Fitting a Helical Minibinder to a Mesotoga RusA Enzyme

How can a small helical protein cover a surface that is partly oily and partly polar? At this site on a RusA family crossover junction endodeoxyribonuclease from Mesotoga, nonpolar side chains lie among charged groups and exposed backbone, and a binder must make up for the water it displaces. Every structure and effect on binding described here comes from computer modelling, with nothing measured.

The target sequence is MRLILPVPPSVNHMYVGPKRVMDKVAREWYSNAGWRTKMWTRQAEWEKTTDTWLYADMWFFMPDKRKRDSHNTLKILLDVMEGFVYENDFYVMPRIQEVAYDKENPRVEIEFSEA

The starting binder, 67 residues long, is QSLSELRKEYIRYVEQFYREFLRKLWKENKELAKEMIKKLPADSELIRKYSAKFFEELEKELEEESQ

A model of the two together, with the target as the first chain:
Amino acid sequence: MRLILPVPPSVNHMYVGPKRVMDKVAREWYSNAGWRTKMWTRQAEWEKTTDTWLYADMWFFMPDKRKRDSHNTLKILLDVMEGFVYENDFYVMPRIQEVAYDKENPRVEIEFSEA
Amino acid sequence: QSLSELRKEYIRYVEQFYREFLRKLWKENKELAKEMIKKLPADSELIRKYSAKFFEELEKELEEESQ
């Protein structure tokens, strides 16, 4: 069963203003993605891992051709899932399985497996 | 713009994350890191198609850094 999250916000929503804090768009993304992750762990009967090496297989369905800071995209995804799926992302390897356009249903699909 | 170009751009963006991860893993468990470098192209068509050379070069770099 895949975890389905909305595409993370761009960097211009993550570090806004002189205080370099998230704006409303980014905060709402974290709240929504966190809730989806929590529900997924219950539905999948997933036991949070502590020191298990995991692959996080990822399928990206992008809404447009705009360039994004993909380094931050991965960091944001791993950050929101931390505490629900695994204790520490030190042990998690994302594997990019697909990058495609889907204007009608932009999303990231994630599947975990033990390495 | 073609799907191929999108995939190349996105994969290029994420390769820096792979470098940081595998550098950490190499320090903790070199043999597992080498195994993952081989499995990533084997278990992902996009990685095999667009990043195989990146992983070959990264393995060389990590070997040299650990000398």

Each mutation is made in the binder, and each variant is built from and compared with the running best, initially the starting design.

With glutamine in place of Lys39, is the binder predicted to attach better than before? No, about as before, so the lysine stays. Lys39 rests against target Tyr55, whereas glutamine only grazes Tyr55 and Arg95. Neither that contact nor the positive charge seems to matter much.

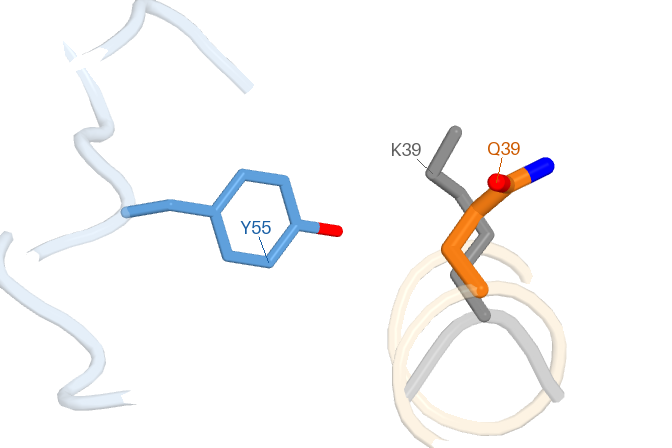
Glutamine in place of binder Lys39 beside target Tyr55, with the old side chain gray, the new one orange and target residues blue. Here and below, any dashes link polar atoms that lie close in one sampled model; the discussion ignores those that don't recur across predictions.

True or false: phenylalanine in place of Leu32 strengthens predicted binding. True, and this variant becomes the running best. Both residues, on the binder's second helix, lie against target Trp53, but a flat aromatic ring probably covers the indole better than branched leucine does.

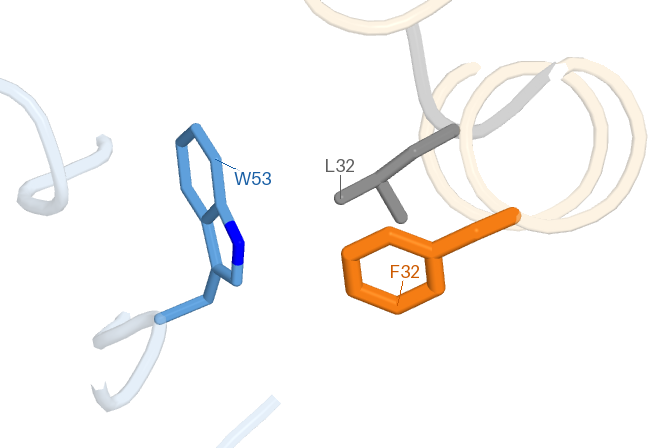
Phenylalanine in place of binder Leu32, with target Trp53.

Would swapping the running best for a variant with glutamine in place of Tyr13 improve our hit? Yes, a predicted improvement, and it is carried forward. On the first helix, tyrosine leans on target His71 and Leu74. Glutamine keeps these contacts, adds Asn72, and hydrogen bonds to the target backbone at Ser70, Thr73 and Leu74. Its amide can both donate and accept hydrogen bonds, which likely suits the backbone exposed where a target loop becomes a helix.

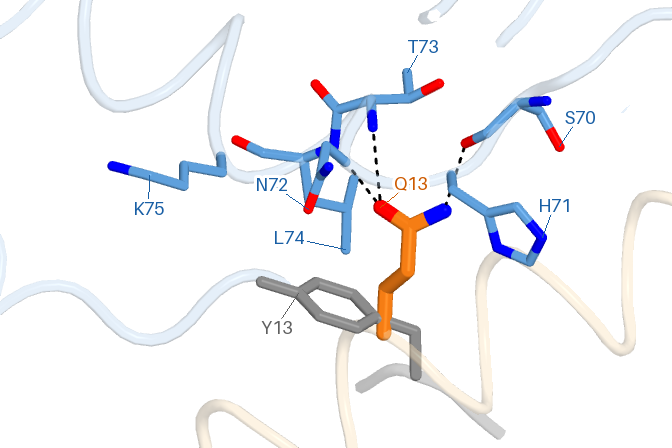
Glutamine in place of binder Tyr13, with target Ser70 through Lys75.

In which direction do methionine in place of Ile11 and isoleucine in place of Leu40 push predicted binding? Upward, and both enter the running best. Methionine maintains the contact with target Ile96, while position 40 moves from target Tyr55 and Met93 to Arg95. Nonpolar side chains may now fit these strands better, but neither mutation can be credited separately.

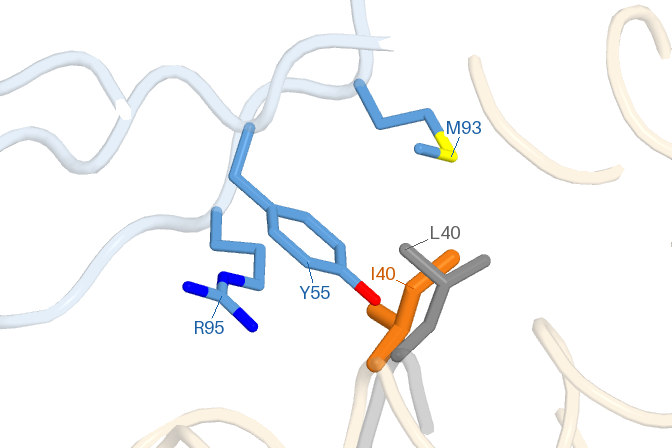
Isoleucine in place of binder Leu40, with target Tyr55, Met93 and Arg95.

Is the binder expected to attach better with lysine in place of Tyr10 and tyrosines in place of Phe17 and Phe32? No, far less well, and the variant is dropped. The model finds no reliable placement for it. In the running best, Tyr10 meets target Phe60, Ser70, Ile96 and Val99, Phe17 meets Leu78 and Pro94, and Phe32 meets Trp53. Adding a charge and hydroxyls to these largely oily contacts could be costly, though the blame cannot be divided.

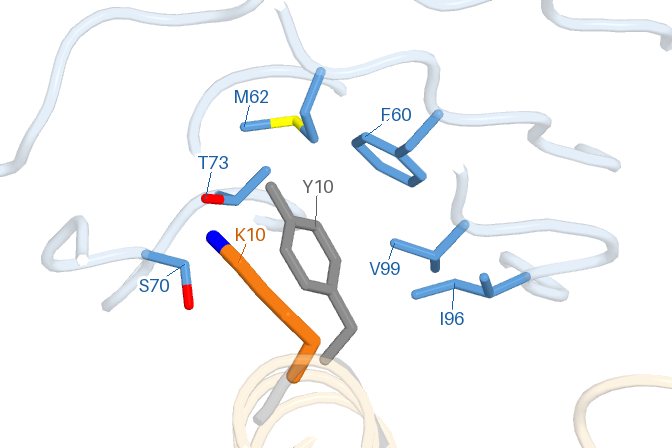
Lysine in place of binder Tyr10, laid onto the earlier design's pose, with target Phe60, Met62, Ile96 and Val99.

True or false: glutamate in place of Ser2, lysine in place of Arg19 and asparagine in place of Ser44 together strengthen predicted binding. False; it gets much weaker, and none is kept. Position 2 still only brushes target Tyr101, position 19 still has no lasting contact, and position 44 still hydrogen bonds to the backbone of target Ile96. Some packing is lost elsewhere, but the mutated residues' contacts do not explain the drop.

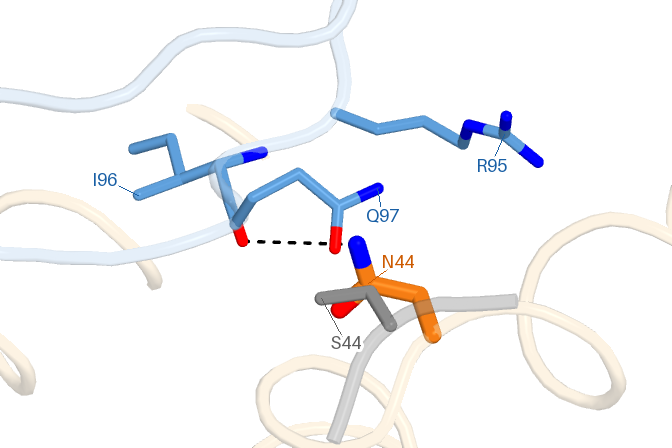
Asparagine in place of binder Ser44, with target Arg95, Ile96 and Gln97.

Would a variant with glutamine in place of Lys39 and leucine in place of Phe55 improve our hit? No, a predicted setback, so it is set aside. Position 39 skims target Tyr55 and Arg95 either way, and binder position 55, on the third helix, has no steady hold on the target. Since glutamine alone was neutral in an earlier design, suspicion falls on the leucine, which may support the binder's fold less well.

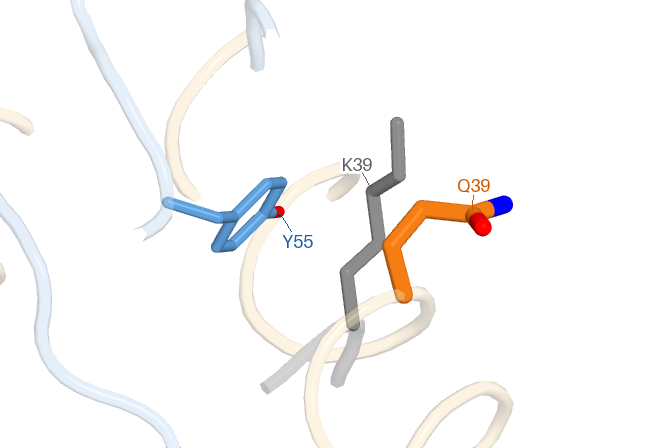
Glutamine in place of binder Lys39, with target Tyr55.

Which way does glutamine in place of Glu9 push predicted binding? Nowhere; it stays about level, and glutamate remains. Glutamate hydrogen bonds to the side chain and backbone of target Ser70. Glutamine keeps the former bond and reaches the backbone of target Arg68 instead, suggesting that hydrogen bonding matters more here than charge.

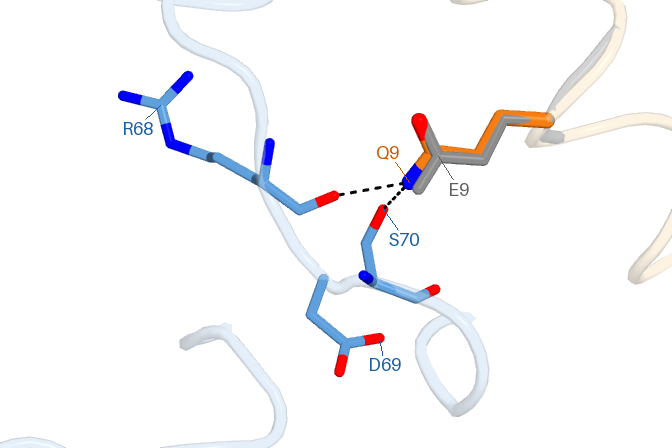
Glutamine in place of binder Glu9, with target Arg68, Asp69 and Ser70.

Does the modelled binder attach better with methionine in place of Phe32? No, less well, so phenylalanine stays. The ring sits against target Trp53, while flexible methionine finds no stable partner. Together with the leucine comparison, this suggests that the indole favors a rigid, flat neighbor.

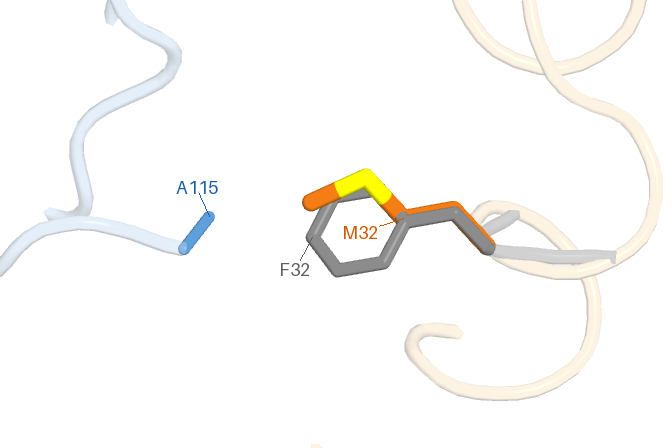
Methionine in place of binder Phe32, the old binder laid onto the new pose, with target Ala115.

True or false: valine in place of Met11 with tryptophan in place of Phe32 strengthens predicted binding. False; it falls sharply, and both are discarded. Shorter valine loses methionine's contact with target Ile96, while tryptophan still touches target Trp53. Lost reach at one position or excess bulk at the other could be responsible.

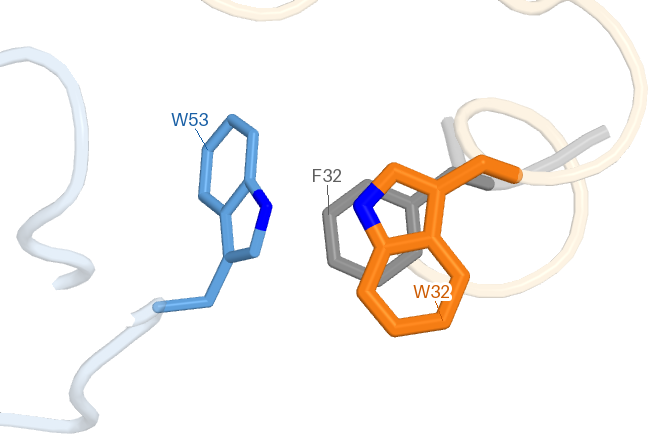
Tryptophan in place of binder Phe32, with target Trp53.

Would switching to the variant with tryptophan in place of Glu9 improve our hit? No, a large predicted setback, and the running best stands. Tryptophan lies against target Lys67 and gives up glutamate's hydrogen bonds to Ser70, while binder Gln1 loses its contacts with target Lys67 and Tyr101. This loop seems to accept a slim polar side chain much more readily than a bulky ring.

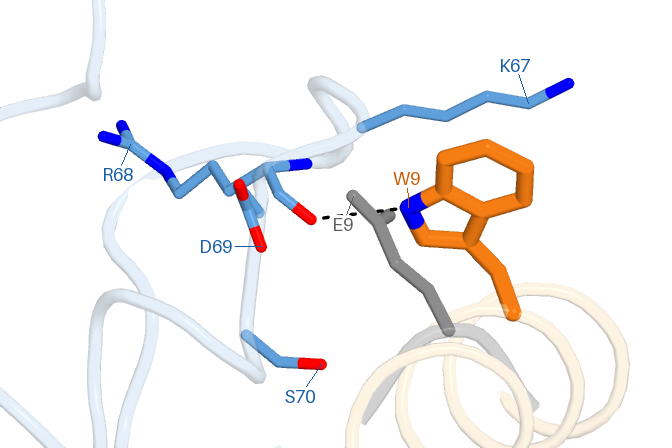
Tryptophan in place of binder Glu9, with target Lys67 through Ser70.

In which direction does isoleucine in place of Tyr10 push predicted binding? Neither, so tyrosine is retained. Isoleucine lets go of target Phe60 and Ser70 but still touches Ile96 and Val99, and the second helix gains some packing. Nonpolar cover for this strand apparently does not require a ring.

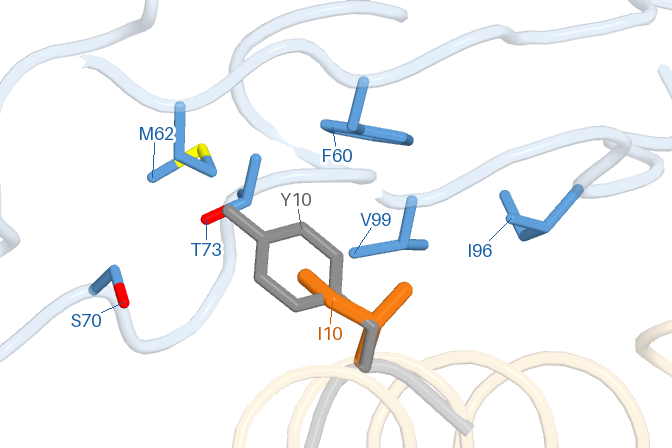
Isoleucine in place of binder Tyr10, with target Phe60, Ser70, Ile96 and Val99.

With tryptophan in place of Leu3, isoleucine in place of Met11 and phenylalanine in place of Met36, is attachment predicted to be better? No, it is much worse, and none is adopted. Position 3 adds target Met62, Asp64 and Lys65 to Ala100 and Tyr101. Position 36 adds target Trp53 and Ala115 to Tyr55 and Met93, and position 11 stays on Ile96. Binder Gln1, however, loses backbone hydrogen bonds to target Lys65 and Tyr101. The larger rings may touch more while seating the binder less well.

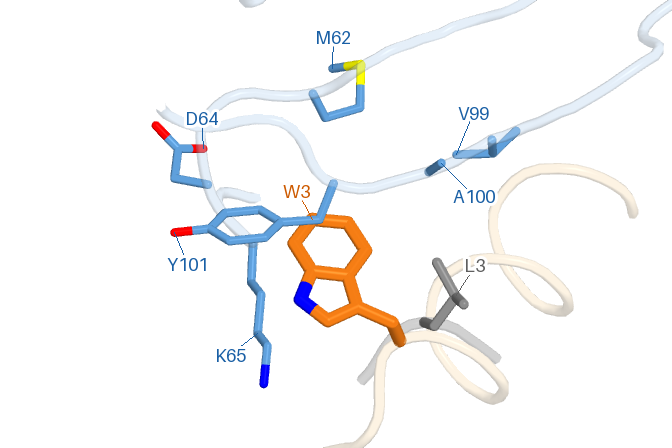
Tryptophan in place of binder Leu3, with target Met62, Asp64, Lys65, Ala100 and Tyr101.

True or false: tryptophan in place of Tyr18 strengthens predicted binding. False; it weakens greatly, and tyrosine stays. Both hydrogen bond to the backbone of target Pro94, but only tyrosine nestles against Met93 and Pro94. The larger ring probably cannot make that bond and lie snugly at the same time.

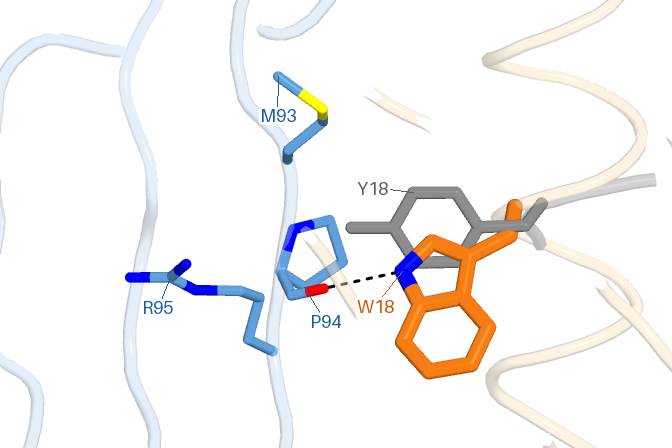
Tryptophan in place of binder Tyr18, with target Met93, Pro94 and Arg95.

Would taking methionine in place of Gln1 and asparagine in place of Ser44 improve our hit? No, a major predicted setback, and neither is taken. Position 1 keeps its contacts with target Lys65, Lys67 and Tyr101. Asparagine keeps serine's bond to target Ile96 and adds one to Gln97, but binder Asp43 loses its bond to Gln97 and Met11 leaves Ile96. Both variants carrying Asn44 fare badly, which makes it a suspect, though it is never tested alone.

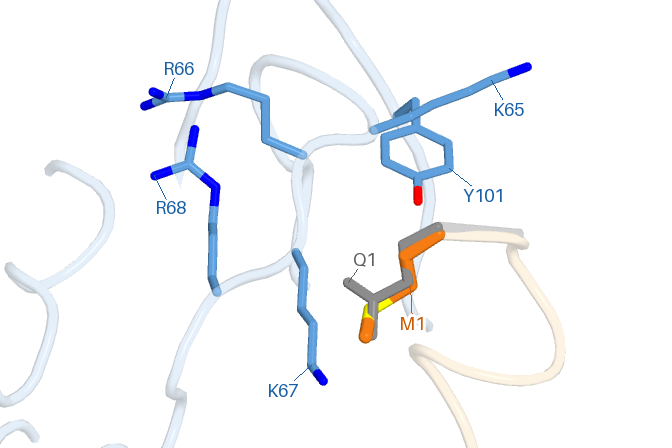
Methionine in place of binder Gln1, with target Lys65, Lys67 and Tyr101.

Where do leucine in place of Val14, arginine in place of Lys24 and glutamate in place of Asp43 push predicted binding? Upward, and all join the running best. Valine touches only target Ile96, whereas longer leucine also reaches Leu74 and Pro94. Arginine lies against target Phe90 and hydrogen bonds to its backbone, where lysine had no lasting contact. Glutamate trades aspartate's salt bridge with target Arg95 for packing, keeping the backbone bond to Gln97. Extra reach plausibly helps, but the gain belongs to the set.

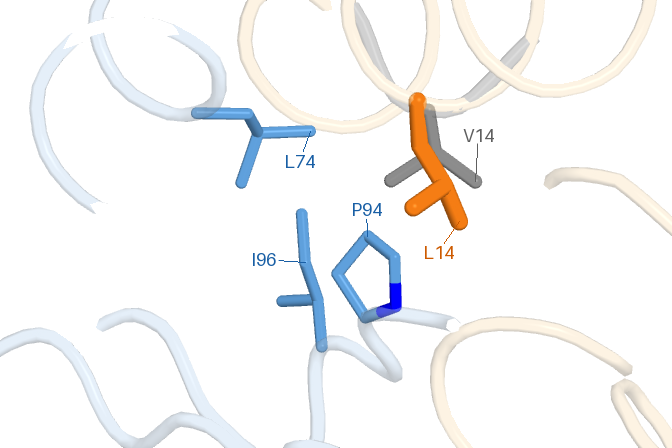
Leucine in place of binder Val14, with target Leu74, Pro94 and Ile96.

Is the binder computed to attach better with phenylalanine in place of Arg24 and tryptophan in place of Ile40? No, far less well, so both are rejected. Phenylalanine still touches target Phe90 but cannot supply arginine's hydrogen bond. Tryptophan spreads beyond target Arg95 to Tyr55 and Met93 and bonds to the Pro94 backbone, while binder Tyr18 loses its packing on Met93 and Pro94. Crowding, the missing bond or both may be at fault.

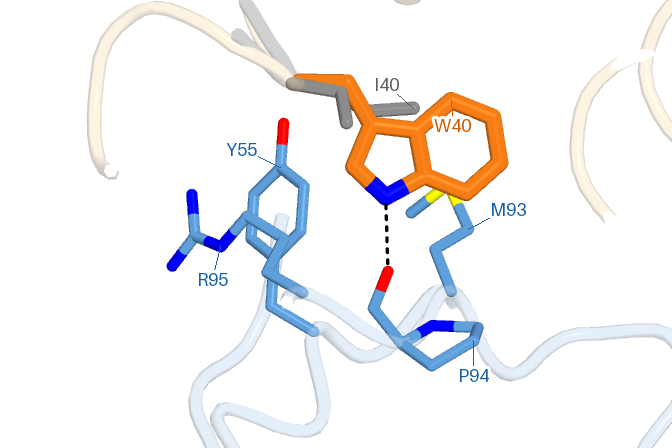
Tryptophan in place of binder Ile40, with target Tyr55, Met93, Pro94 and Arg95.

True or false: alanine in place of Arg7 with aspartate in place of Tyr10 strengthens predicted binding. False; it gets far weaker, with no dependable pose, and neither is kept. Alanine cannot reproduce arginine's salt bridge to target Glu98 or its hydrogen bond to the Val99 backbone. Aspartate would bring charge to target Phe60, Ile96 and Val99, which tyrosine covers. Either could be damaging.

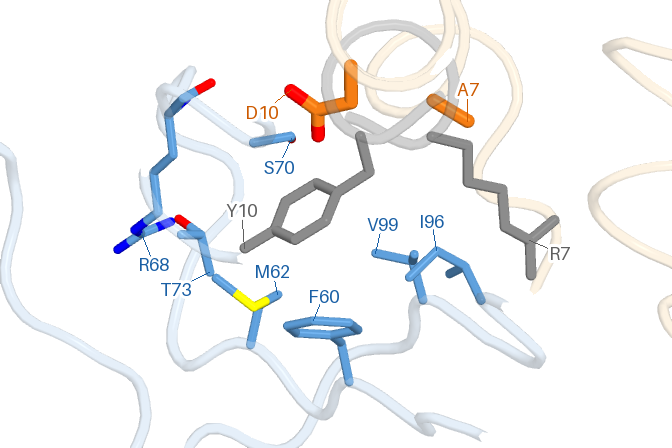
Aspartate in place of binder Tyr10 and alanine in place of Arg7, with target Phe60, Met62, Ile96 and Val99.

The overall best carries Met11, Gln13, Leu14, Arg24, Phe32, Ile40 and Glu43. It is predicted to bind far better than the start, with a confidently modelled interface.

Its sequence is QSLSELRKEYMRQLEQFYREFLRRLWKENKEFAKEMIKKIPAESELIRKYSAKFFEELEKELEEESQ

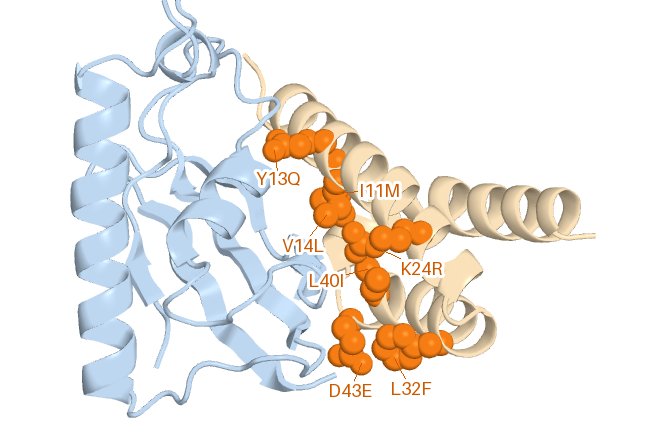
The final complex, with the target pale blue, the binder pale orange and side chains that differ from the start as orange spheres.

The predictions favor nonpolar cover for the target surface around Leu74, Pro94, Ile96 and Val99, supplied by tyrosine or isoleucine at binder position 10 and by Met11, Leu14 and Phe17. The clearest individual preferences are phenylalanine at 32 against target Trp53, glutamine at 13 for the target backbone from Ser70 to Leu74, and tyrosine at 18 against target Met93 and Pro94. Around these, the favored design uses binder Arg7 for target Glu98, Arg24 for target Phe90, Ser44 for the target Ile96 backbone, and a slim hydrogen-bonding residue at 9.

The predictions discourage tryptophan at binder positions 9 and 18 and methionine at 32. Less certainly, since these appear only in combinations, they argue against charge at 10, asparagine at 44 and larger rings at 3, 32, 36 and 40. They favor side chains sized to fit without displacing their neighbors, even where a bulkier one would touch more of the target.